Researcher: The target is Spherulin-1A from Physarum polycephalum: ATDYPTNPPTTPPTPAPTSTPLPSSAASPELVAQLLNAPSELDRIKLLKDNQFVFDFKNSKLGVTQGTGGKTVATSRTNFPAVIGHNVAMTVGFIEACGINLPHTHPRATEINFIASGKFEAGFFLENQAKFIGHTLEAGMATVFPQGAIHFEINMNCEPAMFVAAFNNEDPGVQTTASSFFGLPADVVGVSLNISSIQTVEDLGKHLPQNPAVAMQACMKRCGFSD

The starting minibinder is: MLEFFDEVFELVRDDEELKKEFYERLGFFADFMQYLSELEEKAEEKGKDFFEGLTKEELKELKERFEKFKKEQKELYEELKEKKEKKQ

Predicted complex (target, then binder):
Amino acid sequence: ATDYPTNPPTTPPTPAPTSTPLPSSAASPELVAQLLNAPSELDRIKLLKDNQFVFDFKNSKLGVTQGTGGKTVATSRTNFPAVIGHNVAMTVGFIEACGINLPHTHPRATEINFIASGKFEAGFFLENQAKFIGHTLEAGMATVFPQGAIHFEINMNCEPAMFVAAFNNEDPGVQTTASSFFGLPADVVGVSLNISSIQTVEDLGKHLPQNPAVAMQACMKRCGFSD
Amino acid sequence: MLEFFDEVFELVRDDEELKKEFYERLGFFADFMQYLSELEEKAEEKGKDFFEGLTKEELKELKERFEKFKKEQKELYEELKEKKEKKQ
């Protein structure tokens, strides 16, 4: 009994805390380049810390687009580098009562959109002159937005709702110019288009928002949130 | 525009027949959004932002299409509103 060593090699590892902090910043360009160039999955995994395989959509400061109708939290290979090589990404929409995630596209990905809570009106247009495919989706249902299709999600209810969008590309992209026009008041767009100066029109473009979730006022009135 | 969606979705939210008609008649919306996407692609090919990439002819066409788009939105809304009122 006394001959057994009781003092192991000089530096035993410290136990990790039970709540390891999640990453708070996007991956460096250098790390992303190393991951993209890694010759095998094992080599990619060796470049990542264990906590980089987890993304907390609820509490993240990364990938957040906040609007008057809620927020979306988007991941891609830069803020969730563990997806590099796996052709997936995810966005979660935390959509307030009367919120709309404005019409937009994902040029490099098809989207499966799962309703985690609440109810949405959602639909897409596939191509020029294509029919509009729209549905009322309840929690537990999913729909598909084919790659490149203009699509949107609307919470017409007086309670918050949540969707989970999964993509078949680690860099789905987003094209938001059409949705930015959609989100501006029609009279502002009309006045801006009547201006003959190309510089003034270019200044309007600099103020186009990214695709925010925005609140719909008639819905807000029905729900008792505004006068 | 957002005001149009806001008003129409409120109008049809509890009437599945009107909602279906609304969806069936949204082709003009898709046409305008696709036109905007085509302009964005042209600007990207030139290495420019959306409005920087517009020629004077394109800006004139955009204005004309936007006015038509506004008229189409108003017409659809008023027709659906009239149909809903007749059901009551």

Modeller: The structures and outcomes here are all computed predictions and may not reflect real binding.

Researcher: Is predicted binding lower or higher after the binder change K19Y?

Modeller: Much lower, so the starting design remains the baseline. K19, in the binder's second helix, forms a salt bridge with target E121 and a hydrogen bond with target T136. With tyrosine, the binder cannot be placed reliably. A neutral ring probably cannot replace the charge pairing.

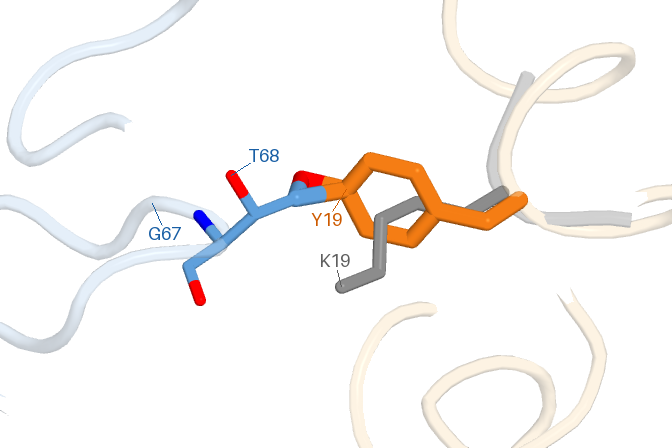
K19Y with the old binder laid onto the new pose, showing the old side chain in gray, the new in orange, and target G67 and T68 in blue. Dashes in these pictures mark polar contacts in a single prediction; the description keeps to bonds found in a majority of the models.

Researcher: Is modelled binding gained or reduced with S37N?

Modeller: Slightly gained, and this candidate becomes the baseline. Serine in the second helix only grazes target Q175, while the longer asparagine rests against it, plausibly because its amide reaches that polar neighbour better. Binder E41 also gains a hydrogen bond to Q175.

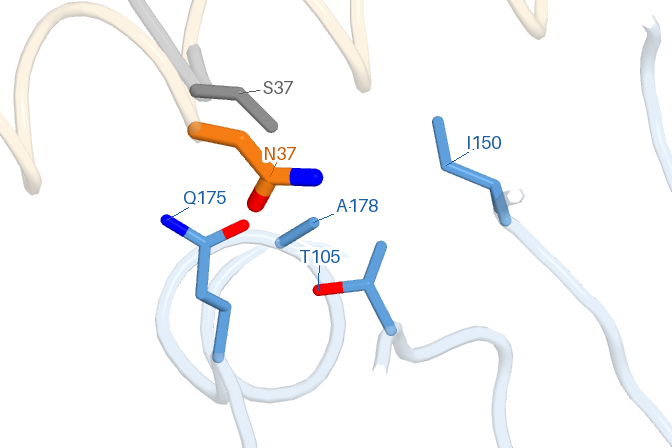
S37N with target T105, I150, Q175 and A178.

Researcher: Is it fair to say that Q34H with F66M is predicted to outperform the baseline?

Modeller: No, it is on par, and neither change is kept. In the second helix, H34 turns a marginal contact with target I150 into contacts with E127, N128 and I150, including a hydrogen bond to N128. In the third, F66 covers target A186, V189, G190 and L193, whereas methionine retains only V189. A gain and a loss may be cancelling.

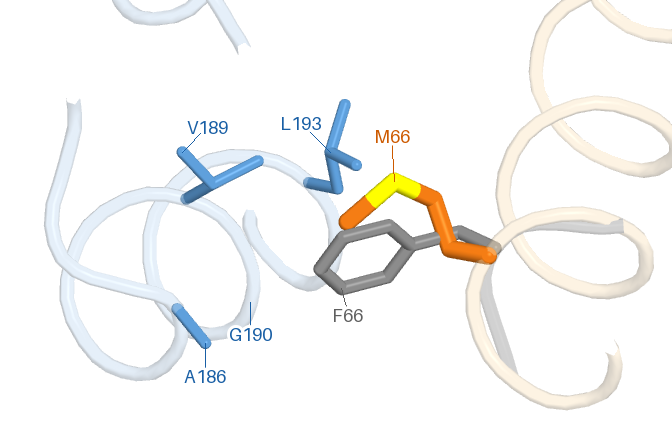
F66M with target A186, V189, G190 and L193.

Researcher: Is expected binding lower or higher after F9W?

Modeller: Far lower, so F9 stays. From the first helix, it lies against the hydrophobic target residues F152, I154 and M156. The tryptophan candidate has no dependable bound arrangement, which suggests that the larger ring does not fit this patch.

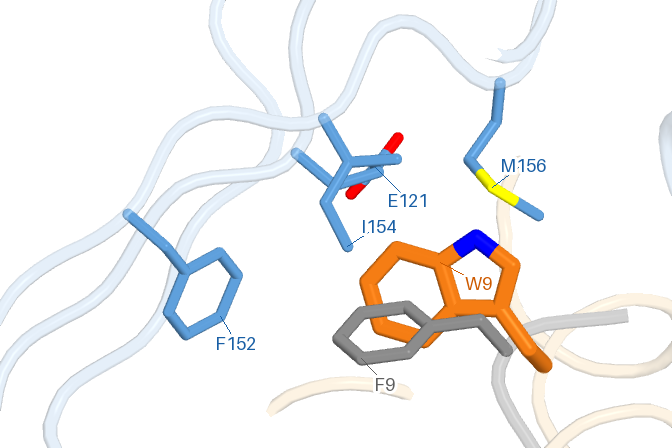
F9W with target E121, F152, I154 and M156.

Researcher: Is predicted binding gained or reduced with A30S?

Modeller: Slightly gained, so S30 joins N37 in the baseline. This second-helix position keeps its contact with target F125, and the new hydroxyl makes a hydrogen bond to the backbone of target E127. Adding that bond with little extra bulk may explain the benefit.

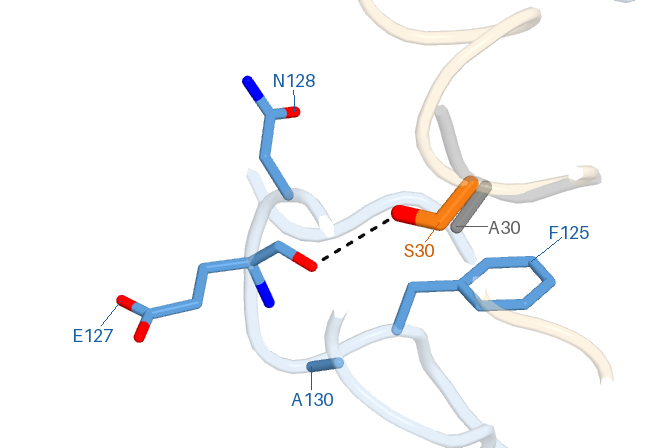
A30S with target F125, E127, N128 and A130.

Researcher: Does M1V outperform the baseline in modelled binding?

Modeller: No, they are level, and M1 stays. At the binder's N-terminus, methionine touches target F181, F182 and A186, while the shorter valine reaches only F182. The extra reach seems to matter little.

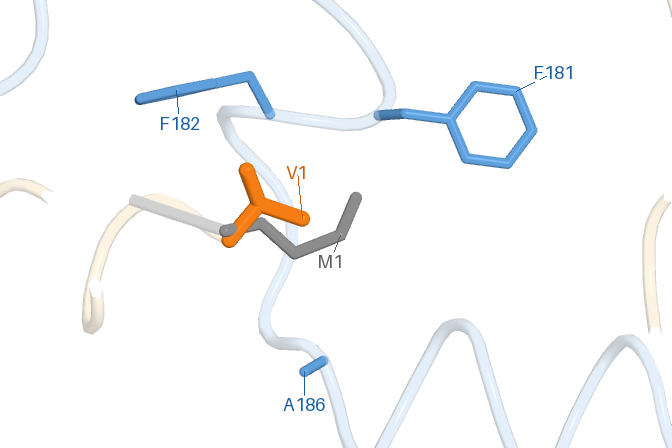
M1V with target F181, F182 and A186.

Researcher: Is computed binding lower or higher after S30M together with E40Q?

Modeller: Essentially the same, so neither is adopted. Methionine trades the hydrogen bond to target E127 for hydrophobic contact with target F132 and I150, while keeping F125. Further along the second helix, Q40 still touches target T177 but loses the hydrogen bonding that E40 provides. Added nonpolar contact may offset the lost polar bonds, though the changes cannot be judged separately.

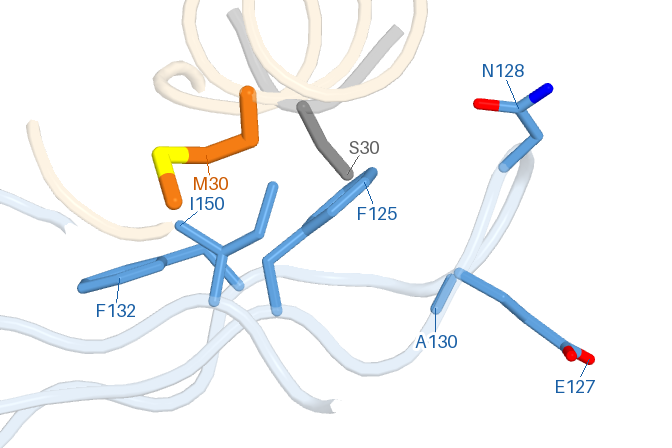
S30M with target F125, E127, N128, A130, F132 and I150.

Researcher: Is expected binding gained or reduced with E52R?

Modeller: Neither, and E52 stays. This binder loop residue only brushes target E202, whereas arginine makes fuller contact. Replacing a like charge with an opposite one looks attractive, but no salt bridge appears, which may be why little changes.

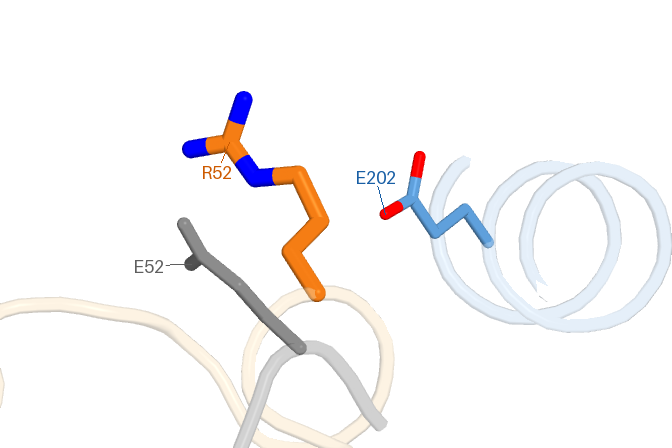
E52R with target E202.

Researcher: Would you say D6A is predicted to outperform the baseline?

Modeller: No, it underperforms and is dropped. D6, in the first helix, sits against target M216, Q217 and A218 and hydrogen-bonds to the backbone of Q217, A218 and C219. Alanine keeps only the M216 contact. A carboxylate is well suited to accepting bonds from backbone NH groups, so the binder probably loses an anchor.

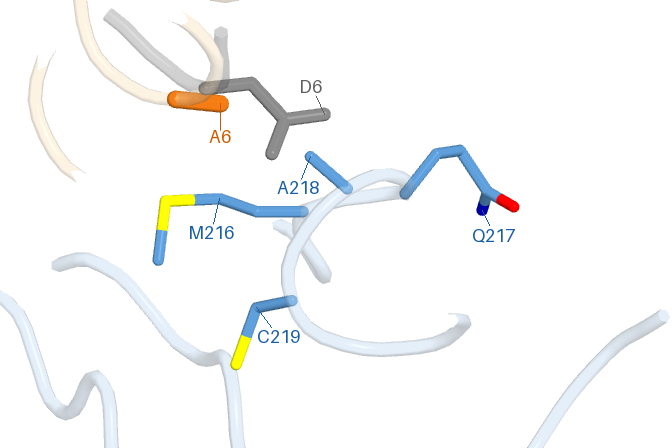
D6A with target M216, Q217, A218 and C219.

Researcher: Is modelled binding lower or higher after Y23F?

Modeller: About the same, so the baseline keeps Y23. Removing the hydroxyl from this second-helix residue removes its hydrogen bond to target E121. The ring still lies on target F132 and G134, and the backbone bond to F132 persists. The hydroxyl appears dispensable.

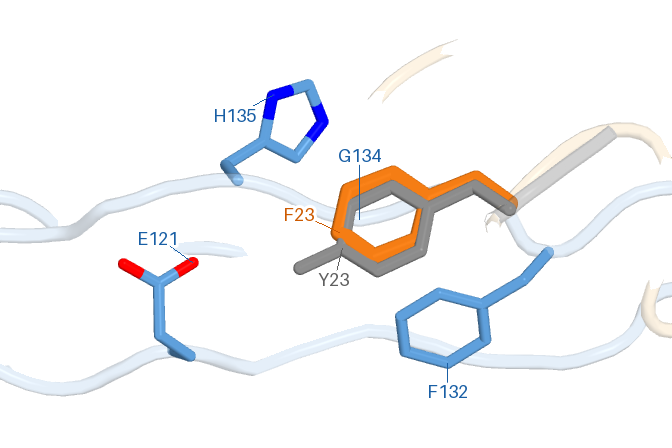
Y23F with target E121, F132, G134 and H135.

Researcher: Is predicted binding gained or reduced with L2F?

Modeller: It is effectively unchanged, and L2 stays. At the start of the first helix, leucine contacts target F182 and V214, and phenylalanine adds I100, L102, A215 and M216. However, binder F5 loses target F182, and binder D6 loses its bond to target C219. The ring may gain contact at its neighbours' expense.

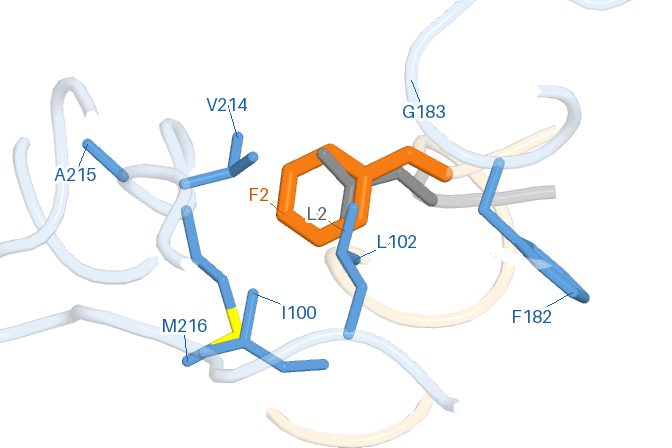
L2F with target I100, L102, F182, V214, A215 and M216.

Researcher: Is S30Y expected to bind better than the baseline?

Modeller: No, it is expected to bind worse and is set aside. Tyrosine extends beyond target F125 to L126, E127, N128 and I150, bonding to the backbone of L126 instead of E127. Meanwhile, binder K19 loses packing against target E121, and binder Y23 loses its backbone bond to target F132. Accommodating the rigid ring may disturb the rest of the helix.

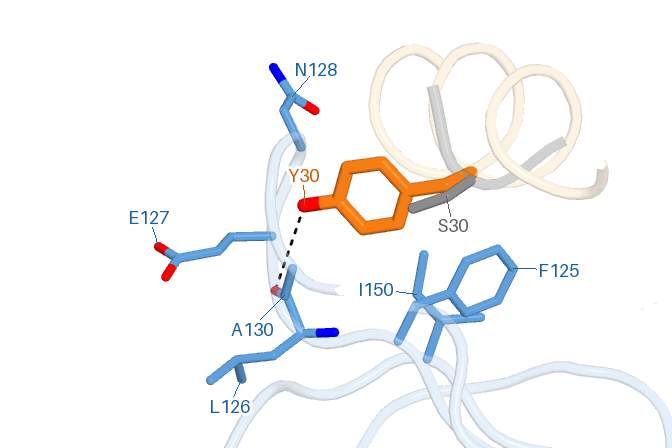
S30Y with target F125, L126, E127, N128 and I150.

Researcher: Is computed binding lower or higher after D6H?

Modeller: Much lower, so D6 stays. Histidine touches target I100, A215 and M216 and bonds to the A215 backbone, but gives up aspartate's bonds to target Q217, A218 and C219. The bulkier, mostly neutral ring apparently cannot reproduce that network.

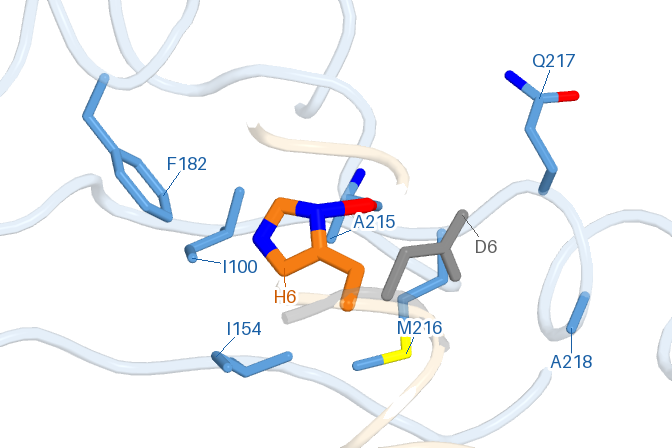
D6H with target I100, A215, M216, Q217 and A218.

Researcher: Is modelled binding gained or reduced with D6L plus K70V?

Modeller: Greatly reduced, and both are dropped. Leucine meets target I100 and M216, but its side chain cannot form hydrogen bonds. Position 70, in the binder's third helix, only skims target A186 before and after. The other changes to D6 make its loss the likelier cause, although K70V may contribute.

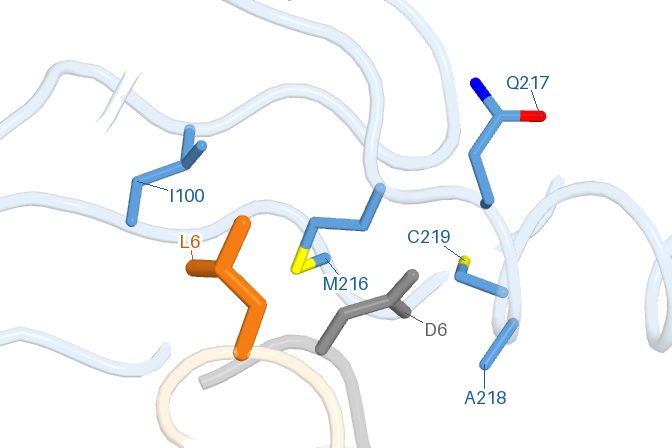
D6L with target I100, M216, Q217, A218 and C219.

Researcher: Is it fair to say that Y23F with S30G outperforms the baseline in predicted binding?

Modeller: Yes, and it becomes the baseline. F23 stays on target F132 and G134 without tyrosine's hydrogen bonds. G30 loses the bond to target E127 and only grazes target F125 and I150. Since Y23F alone makes no clear difference, the gain points to glycine, at least alongside F23. The contacts do not readily explain it, though removing the side chain might let the helix settle more comfortably.

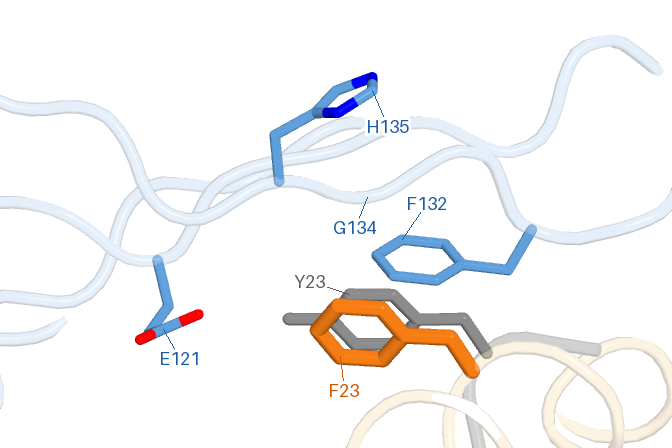
Y23F with target E121, F132, G134 and H135.

Researcher: Is expected binding lower or higher after L2K with L26D?

Modeller: Far lower, so both leucines stay. In the baseline, L2 rests on target F182, and L26 in the second helix rests on target F125 and F132. With both replaced, the binder's placement becomes uncertain. Burying charges against aromatic surfaces is probably costly, but either change could be responsible.

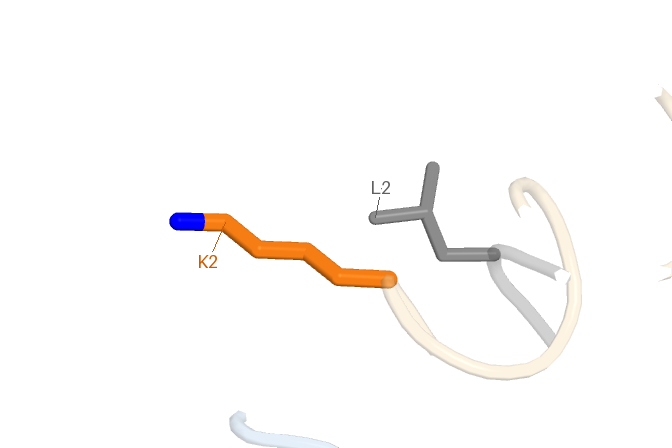
L2K with the old binder laid onto the new pose and no target residue near enough to draw.

Researcher: Is computed binding gained or reduced with R13Y plus N37A?

Modeller: Reduced, and neither is kept. In the first helix, tyrosine replaces a positive charge close to target R222 with a hydrogen bond to it, and also touches target M156. Alanine at binder position 37 loses the hydrogen bond and most of the contact with target Q175. That loss may outweigh the relief of repulsion, but neither change is seen alone.

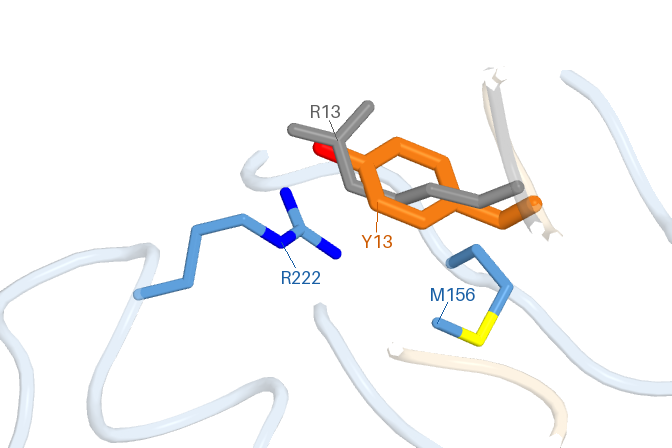
R13Y with target M156 and R222.

Researcher: Is N37E predicted to outperform the baseline?

Modeller: No, it falls far short, and N37 stays. Asparagine lies against target Q175 and bonds to it through the binder backbone, while the glutamate candidate yields no trustworthy complex. Its charge or extra length may be unwelcome, but there are no reliable contacts to say which.

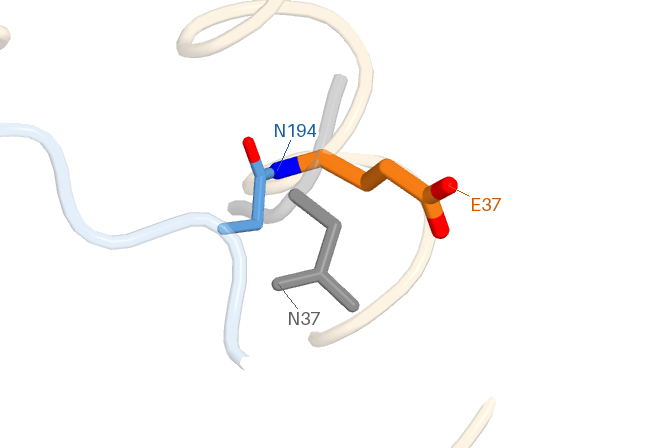
N37E with the old binder laid onto the new pose, showing target N194.

Researcher: Which design is best overall?

Modeller: The one carrying Y23F, A30G and S37N relative to the start. It is predicted to bind far better than the starting design, with a confidently modelled interface. Its sequence is: MLEFFDEVFELVRDDEELKKEFFERLGFFGDFMQYLNELEEKAEEKGKDFFEGLTKEELKELKERFEKFKKEQKELYEELKEKKEKKQ

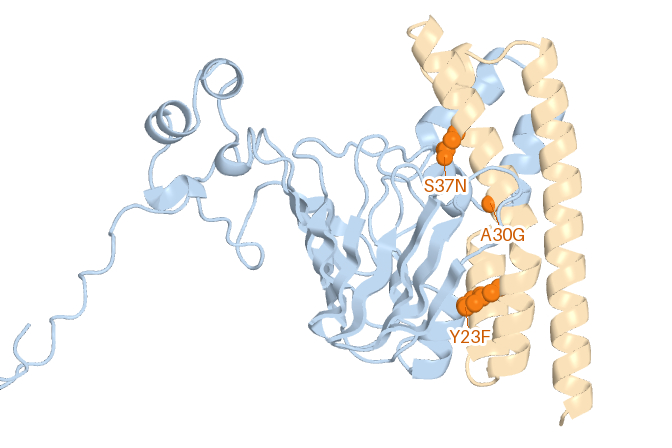
The whole final complex, with the target pale blue, the binder pale orange and side chains that differ from the start as orange spheres.

Researcher: What does this target want from a binder?

Modeller: The predictions favor a broad hydrophobic face with well-placed polar anchors. Binder F5 and F9 cover the patch around target F152 and I154, while F23 and L26 cover the one around target F125 and F132. Binder L2, F29 and M33 gather on target F182, F51 meets target F181 and V201, and F66 lies along target A186 to L193.

Among polar residues, they favor aspartate at binder position 6 for the target backbone from Q217 to C219, lysine at 19 for target E121, and neutral asparagine at 37 beside target Q175. Binder E10 also pairs with target R222, though no candidate tests it. Small residues do best at binder position 30, especially glycine alongside F23.

The predictions argue against replacing binder D6, putting tryptophan at 9 or tyrosine at 19 or 30, placing glutamate at 37, or charging positions 2 and 26 together. They also show no benefit from extra contacts that come at the cost of existing anchors.